Student: A lone tryptophan sits beside a pair of aspartates in this site on Nucleic acid binding protein 2, from Sarcopterygii. The binder is a nanobody, and both chains are numbered sequentially.

The target, possibly one domain of the protein: LLKMTTETFVKDIKPGLKNLNVIFIVLETEQRNISKTKDGHEVRTCKVADKTGSINISVWDDIGSLIQPGDIIRLTKGYASVFKGCLTLYTGRGGDLQKIGE

The starting nanobody: QVQLVESGGGSVQPGESLRLSCQASGRLSDLSGVAWYRQAPGKQRELVARISSTGSAAYGDSAWGRFTISRDNTRNTVYLQMTSLNVEDTAVYYCNGERYLSLSRYNYEEYWGRGTQVTVSS

A model of the two together, with the target as the first chain:
């Protein structure tokens, strides 16, 4: 058997949760405004969903162009925070985003 | 695996202009972004400008309005055009490049050039 990990459903994600493992499908890959960090990295928000709801995820630079609607992605070691009034997932240090289907 | 080589530094007087070049040994298009940093004696290294793989530019506070970053993928070169230079711009200017290894923003390689000296004095 594979190593057992507990995935969190989107409906159960709350601000401040850490070490989240989430599987979702990408709904939208663009926001009207792309933010920049002080260091000049581009940050965009993608809308993603599972069976229980939808949520935003923050992606950096070229990573956002490698993700397309319909991709199935597994986030590991994610965390959740509110950004501009919307609950948003982030990849934590040591975590990853892995395309596992489409 | 990518080497970055800066050039174009030198001594100039206040108010003059200088263009720095950063040439990549590999394909510039393989880097997610290229940035210029600078470090003056006794100061911490600071971001001057960054240009993304699609040509979007961002500027540090010290550079805004005076400097322009641009890229030429066919020459594998990123430029920093500096105008209205003053004594506070005296520093070693470093080229920096990043390449992501996965979809995680924390999984990347970073490349630094050796730097090129810019000296502004009367």
């Amino acid at each position: 058997l594979l190593k057992m990990t507990t995935e969190t459903f989107v409906k159960d994600i709350k601000p401040g949760l850490k070490n989240l493992n989430v599987i979702f499908i990408v709904l939208e890959t663009e926001q009207r405004n792309i933010s920049k960090t002080k260091d000049g990295h581009e940050v965009r928000t993608c809308k993603v969903a599972d069976k229980t709801g939808s949520i935003n995820i923050s992606v950096w630079d070229d990573i956002g162009s490698l993700i397309q609607p319909g991709d199935i992605i597994r986030l590991t070691k994610g965390y959740a925070s509110v950004f501009k009034g919307c609950l948003t997932l982030y990849t934590g240090r040591g975590g990853d985003l892995q395309k596992i289907g489409e | 695996q990518v080497q970055l080589v800066e050039s174009g530094g030198g001594s100039v007087q206040p108010g003059e202009s200088l263009r720095l070049s950063c040439q990549a040994s590999g394909r510039l298009s393989d880097l997610s972004g290229v940035a210029w940093y600078r470090q003056a004696p006794g100061k911490q290294r600071e971001l001057v400008a960054r240009i993304s793989s699609t040509g979007s530019a961002a500027y540090g506070d010290s550079a805004w309005g005076r400097f322009t970053i641009s890229r030429d993928n066919t020459r594998n070169t990123v430029y920093l055009q500096m105008t209205s230079l003053n004594v506070e711009d005296t520093a070693v200017y470093y080229c920096n490049g990043e390449r992501y290894l996965s979809l995680s923003r924390y999984n990347y390689e970073e490349y630094w050039g050796r730097g090129t000296q810019v000296t502004v004095s009367s």

How do they meet?

Tutor: The nanobody's CDR2 faces target residues Lys36 to Glu42. Its CDR3 reaches the target's Trp60, Asp61, helical Ile63 and Leu66, and the stretch from Thr91 to Leu97. All structures and outcomes here are model predictions, untested by experiment. Each design mutates the baseline, the best nanobody so far.

Student: What does p.Ser56Thr do in CDR2?

Tutor: By the model, it leaves binding about as likely as before. Serine hydrogen-bonds to the target's Lys36 and Glu42, while threonine keeps only the Glu42 bond. The Lys36 bond therefore seems dispensable. The baseline stays.

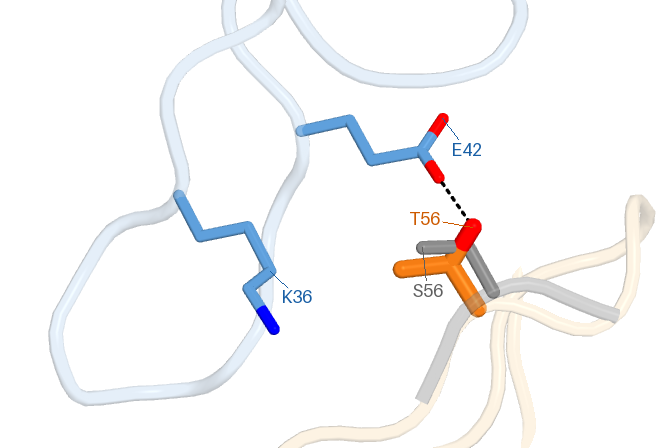
The p.Ser56Thr mutation beside target Lys36 and Glu42, with the old side chain gray, the new one orange and target residues blue. Here and below, any dashes link polar atoms that lie close in one sampled model; the description keeps to bonds found in a majority of the models.

Student: And p.Tyr100Ser, in CDR3?

Tutor: That design is predicted to be far less likely to bind, and is dropped. Tyrosine hydrogen-bonds to the target's Asp61 and lies against both Asp61 and Ile63. With serine, the model finds no reliable placement for the nanobody. Serine has a hydroxyl too, but presumably lacks the reach and broad surface of the ring.

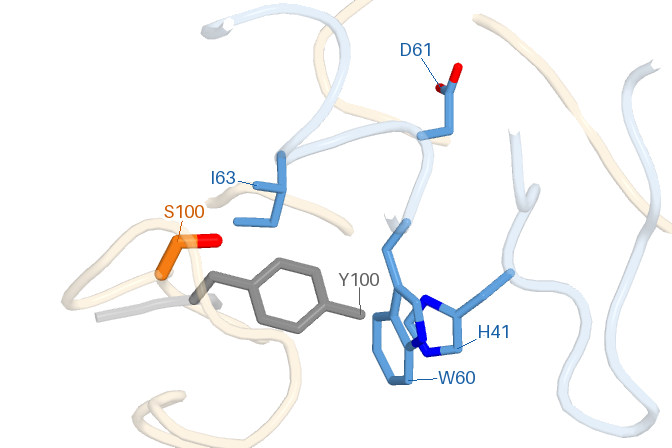
The p.Tyr100Ser mutation near target Trp60, Asp61 and Ile63.

Student: What about p.Ser104Val, further along that loop?

Tutor: The model makes binding far less likely, so serine stays. It rests on the target's Asp96 and hydrogen-bonds to the backbone of Gly95, whereas the valine design has no dependable docking. A branched, nonpolar side chain may fit poorly against this polar edge.

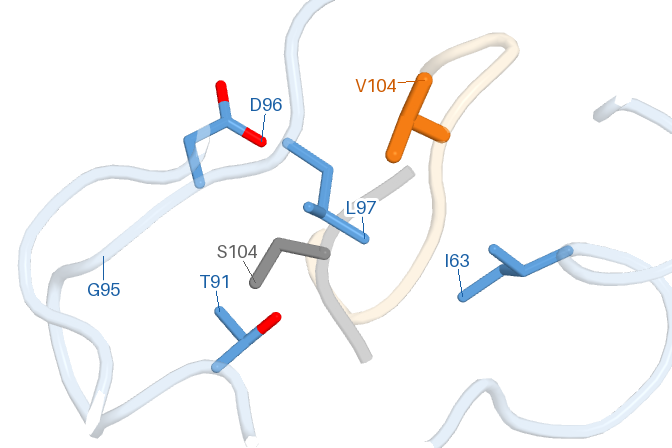
The p.Ser104Val mutation, laid onto the baseline pose, near target Gly95, Asp96 and Leu97.

Student: Suppose CDR3 takes p.Glu98Asn, p.Tyr100Arg and p.Arg105Pro together.

Tutor: Predicted binding becomes far less likely, and none is kept. In the baseline, Glu98 hydrogen-bonds to the target's His41, Tyr100 engages its Asp61 and Ile63, and Arg105 leans on its Trp60. The new complex is too uncertain to read. Losing the tyrosine is a plausible cause, but these mutations cannot be separated here.

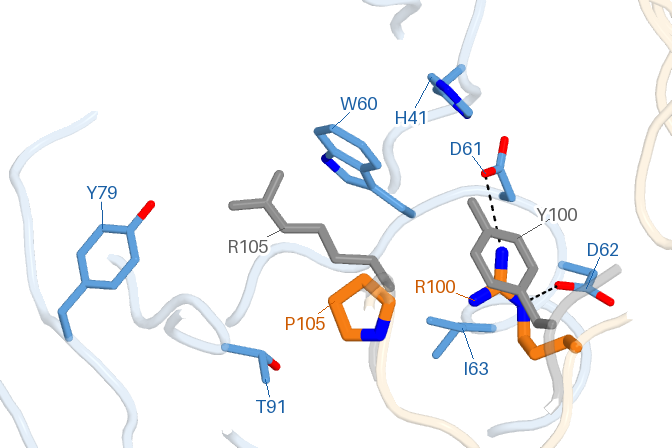
The p.Tyr100Arg and p.Arg105Pro mutations near target Trp60, Asp61, Ile63 and Thr91.

Student: How does p.Ser32Tyr fare in CDR1?

Tutor: It is less likely to bind, by the model, and is set aside. Serine only grazes the target's Asp62; tyrosine packs against it and adds a hydrogen bond through the backbone. However, the nanobody's Glu98 loses its bond to target His41. The bulky ring may gain local contact at the expense of the fit elsewhere.

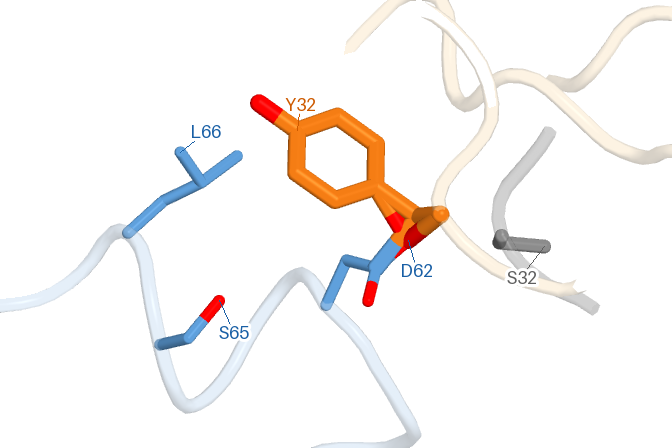
The p.Ser32Tyr mutation near target Asp62, Ser65 and Leu66.

Student: What happens with p.Tyr100Gly?

Tutor: The model rates it far less likely to bind, leaving the baseline unchanged. Glycine has no side chain to meet the target's Asp61 and Ile63, and no trustworthy pose emerges. It may also loosen the loop, though the serine result suggests that losing the ring is enough.

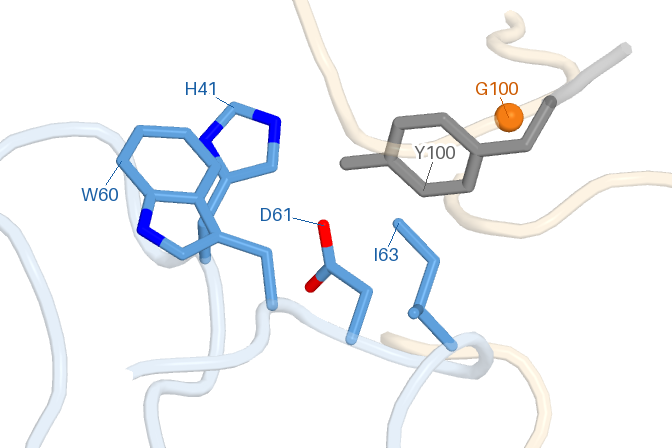
The p.Tyr100Gly mutation, laid onto the baseline pose, near target Asp61 and Ile63.

Student: Consider p.Ser32Thr, p.Ser52Asp, p.Ala58Asn and p.Leu103Phe, spread over the three CDRs.

Tutor: Together they make binding far less likely in the prediction, and are discarded. The nanobody's Ser32 and Ala58 hardly meet the target, but Ser52 hydrogen-bonds to target Glu42, and Leu103 nestles among target Ile63, Leu66 and Leu97. The variant cannot be placed with confidence. Aspartate might repel Glu42, or phenylalanine might crowd the hydrophobic patch; neither is isolated.

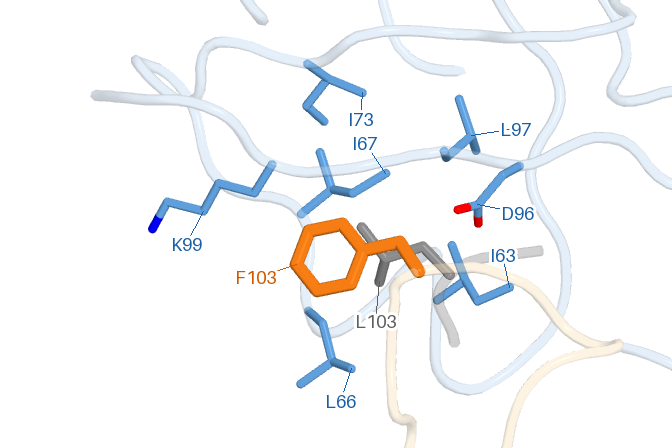
The p.Leu103Phe mutation among target Ile63, Leu66, Ile67 and Leu97.

Student: And p.Tyr106Asn, in CDR3?

Tutor: This one is far less likely to bind, according to the model, so tyrosine remains. Its ring lies on the target's Gly92 and Arg93, and with asparagine the docking becomes uncertain. Glycine leaves backbone exposed, which probably suits a flat ring better than a short amide.

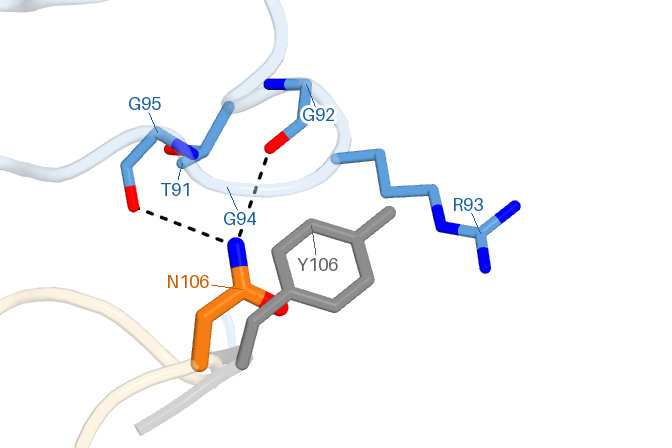
The p.Tyr106Asn mutation near target Thr91, Gly92 and Arg93.

Student: What comes of p.Glu98Gln, p.Tyr100Arg and p.Tyr106Phe?

Tutor: The model finds the combination less likely to bind, and the baseline stands. Gln98 only brushes the target's His41. Arg100 still meets target Ile63, but trades the Asp61 contacts for a salt bridge to Asp62. Phe106 covers target Thr91 as well as Gly92 and Arg93, and the nanobody's Ala58 settles onto target Gly40. These added contacts evidently do not offset whatever is lost.

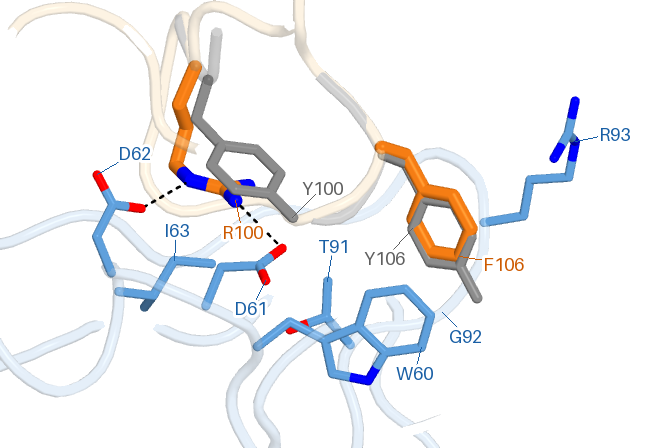
The p.Tyr100Arg and p.Tyr106Phe mutations near target Asp62, Ile63, Thr91, Gly92 and Arg93.

Student: What does p.Arg50Phe do in CDR2?

Tutor: It leaves the nanobody far less likely to bind, by the model, and is not kept. Arginine hydrogen-bonds to the backbone of target Asp39 and runs along Gly40 and His41. The phenylalanine design has no convincing pose. A ring cannot donate that bond, and it removes a positive charge near an acidic loop, either of which could matter.

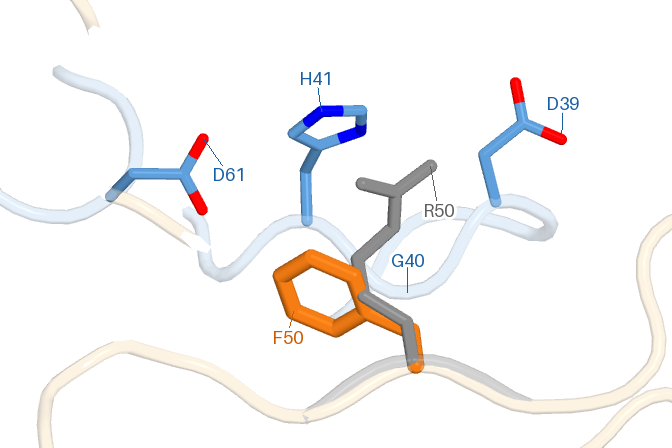
The p.Arg50Phe mutation, laid onto the baseline pose, near target Asp39, Gly40 and His41.

Student: And p.Ser53Asn, in the same loop?

Tutor: The predicted chance of binding is essentially unchanged. Serine is at the fringe of the target's Asp62, and the longer asparagine hydrogen-bonds to it. A bond at an exposed edge may do little more than replace one to water. The baseline keeps serine.

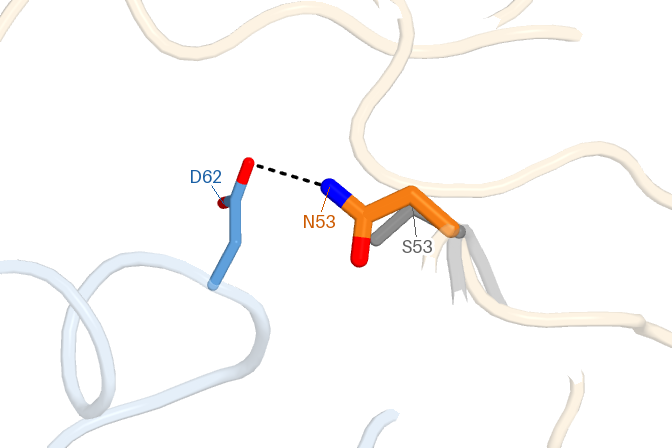
The p.Ser53Asn mutation beside target Asp62.

Student: How about p.Ser52Asn, p.Ala57Pro, p.Arg105Pro and p.Tyr106His?

Tutor: This design is more likely to bind, by the model, and becomes the baseline. In CDR3, Pro105 keeps the contact with target Trp60 and adds Ile63 and Thr91. His106 gives up target Gly92, but packs on Thr91 and Arg93 and hydrogen-bonds to the Thr91 backbone.

In CDR2, Pro57 preserves the backbone bond to target Lys36, and Ala58 now rests against Lys36 and Gly40. Position 52 loses its bond to target Glu42, and Ser56 its bond to Lys36. The prolines may stiffen their loops while histidine supplies a ring that can hydrogen-bond, but the credit belongs to the group.

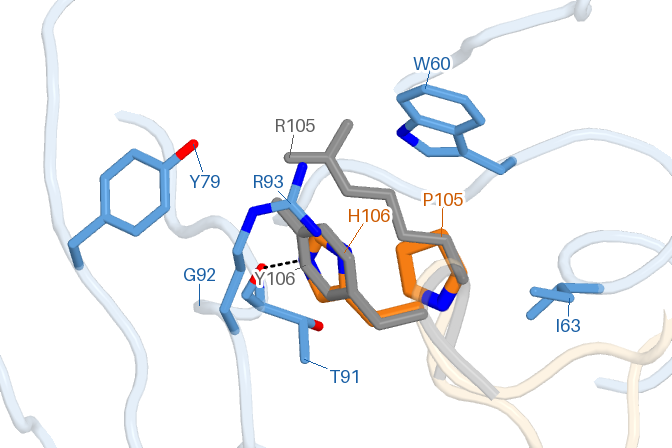
The p.Tyr106His and p.Arg105Pro mutations near target Trp60, Ile63, Thr91 and Arg93.

Student: What does p.Glu98Gln do by itself?

Tutor: The model judges it more likely to bind, so it joins the baseline. Glutamate hydrogen-bonds to the target's His41 but sits close to the negative Asp61. Glutamine is neutral and makes only glancing contact with His41. Relief from charge repulsion apparently outweighs the lost bond.

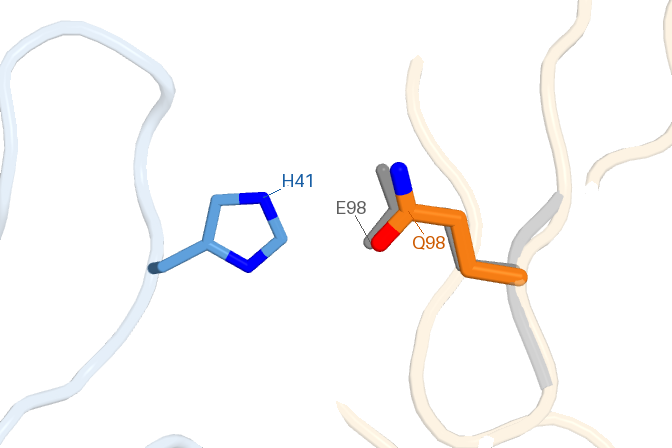
The p.Glu98Gln mutation beside target His41.

Student: What about p.Pro57Trp, p.Leu103Ile and p.Ser104Gln?

Tutor: Binding becomes far less likely in the model, and all are dropped. In the baseline, Pro57 bonds through its backbone to target Lys36, Leu103 fits among target Ile63, Leu66, Ile67 and Leu97, and Ser104 rests on target Asp96. No reliable arrangement replaces these contacts. Isoleucine's different branching or the extra bulk at the other positions could be responsible.

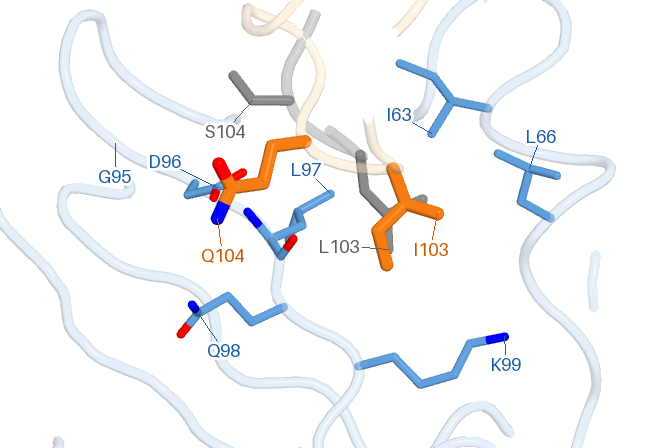
The p.Leu103Ile and p.Ser104Gln mutations, laid onto the baseline pose, near target Ile63, Leu66, Asp96 and Leu97.

Student: And p.Asn52Ser, p.Ser56Asn and p.Gln98Arg together?

Tutor: They make binding more likely, by the model, and form the new baseline. Arg98 both hydrogen-bonds to and packs against the target's His41, which glutamine scarcely reaches. Asn56 maintains the bond to target Glu42. Asn52 also bonds to Glu42 in the outgoing baseline, while the restored serine only skims it. A positive charge near target Asp61 would fit the trend at position 98, though arginine's share is not isolated.

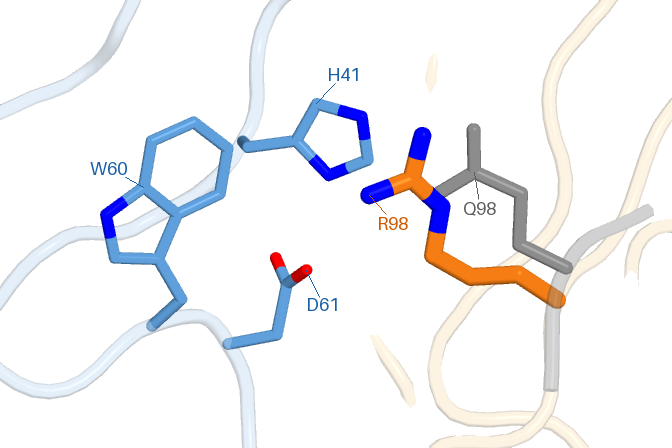
The p.Gln98Arg mutation near target His41, Trp60 and Asp61.

Student: What does p.Tyr100Arg do alone on this baseline?

Tutor: The prediction is that it is far less likely to bind, so tyrosine stays. Its contacts with the target's Asp61 and Ile63 give way to an uncertain pose. Despite the nearby aspartates, a flexible positive side chain seems a poor substitute for the ring, consistent with both earlier designs carrying Arg100.

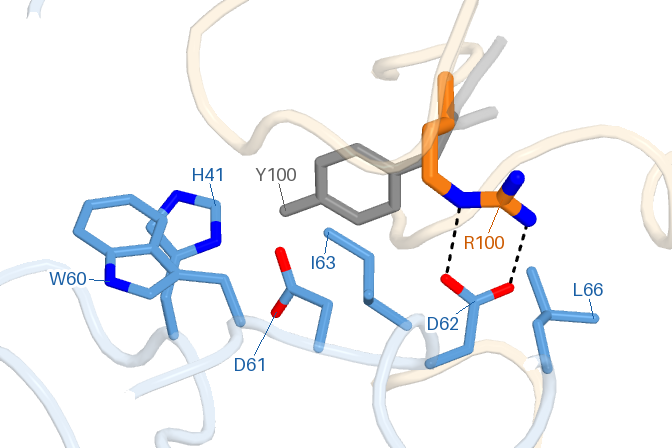
The p.Tyr100Arg mutation near target Asp61, Asp62 and Ile63.

Student: How do p.Ser32Thr, p.Ser52Val, p.Pro57Gln and p.Ser104Met fare?

Tutor: By the model, that design is far less likely to bind, and it is not adopted. The nanobody shifts: Thr32 and Val52 move onto the target's Leu66, Gln57 has no stable contact, and Met104 lies on target Thr91 and Asp96. Arg50 leaves target Asp39 and Gly40 for a salt bridge with Asp62, and framework Leu47 also loses Asp39. The new contacts seem a poor trade for that loop, though no single mutation can be blamed.

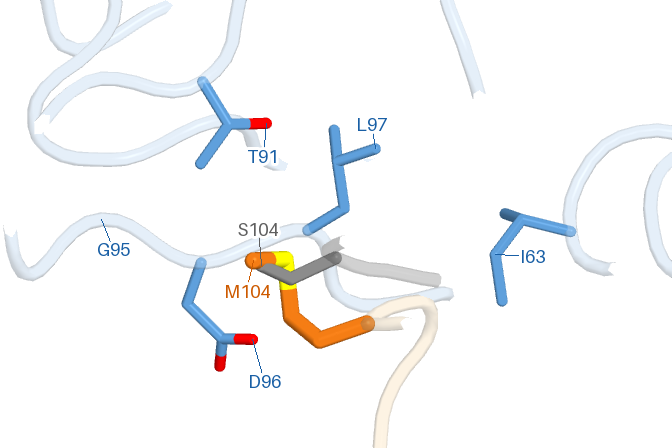
The p.Ser104Met mutation near target Thr91, Asp96 and Leu97.

Student: Which design is best overall?

Tutor: The one carrying p.Ser56Asn, p.Ala57Pro, p.Glu98Arg, p.Arg105Pro and p.Tyr106His. The model places it confidently and rates it far more likely to bind than the starting nanobody.

Its sequence: QVQLVESGGGSVQPGESLRLSCQASGRLSDLSGVAWYRQAPGKQRELVARISSTGNPAYGDSAWGRFTISRDNTRNTVYLQMTSLNVEDTAVYYCNGRRYLSLSPHNYEEYWGRGTQVTVSS

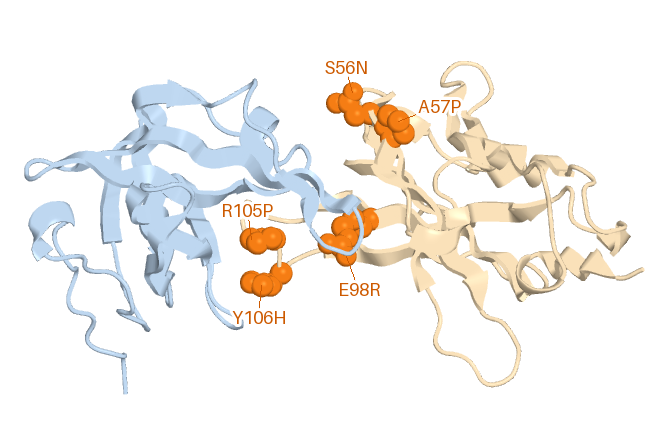
The final complex, with the target pale blue, the nanobody pale orange and side chains that differ from the start as orange spheres.

Student: So what does this target want from a binder?

Tutor: The predictions favor Tyr100 against the target's Asp61 and Ile63, Arg50 along its Asp39 to His41 loop, and a small serine at 104 beside its Asp96. They favor a ring at 106, near target Thr91 and Arg93, and a neutral or positive residue at 98, facing target His41.

With support only from combined mutations, they also favor Leu103 in the hydrophobic patch, Pro105 on target Trp60 and Pro57 beside target Lys36. Position 56 accepts several small polar partners for target Glu42.

They argue against a negative charge near target Asp61, replacing Tyr100 or Arg50, a short amide at 106, and added bulk at 32 or 104. Extra contacts with target Asp62 bring no predicted gain in these designs.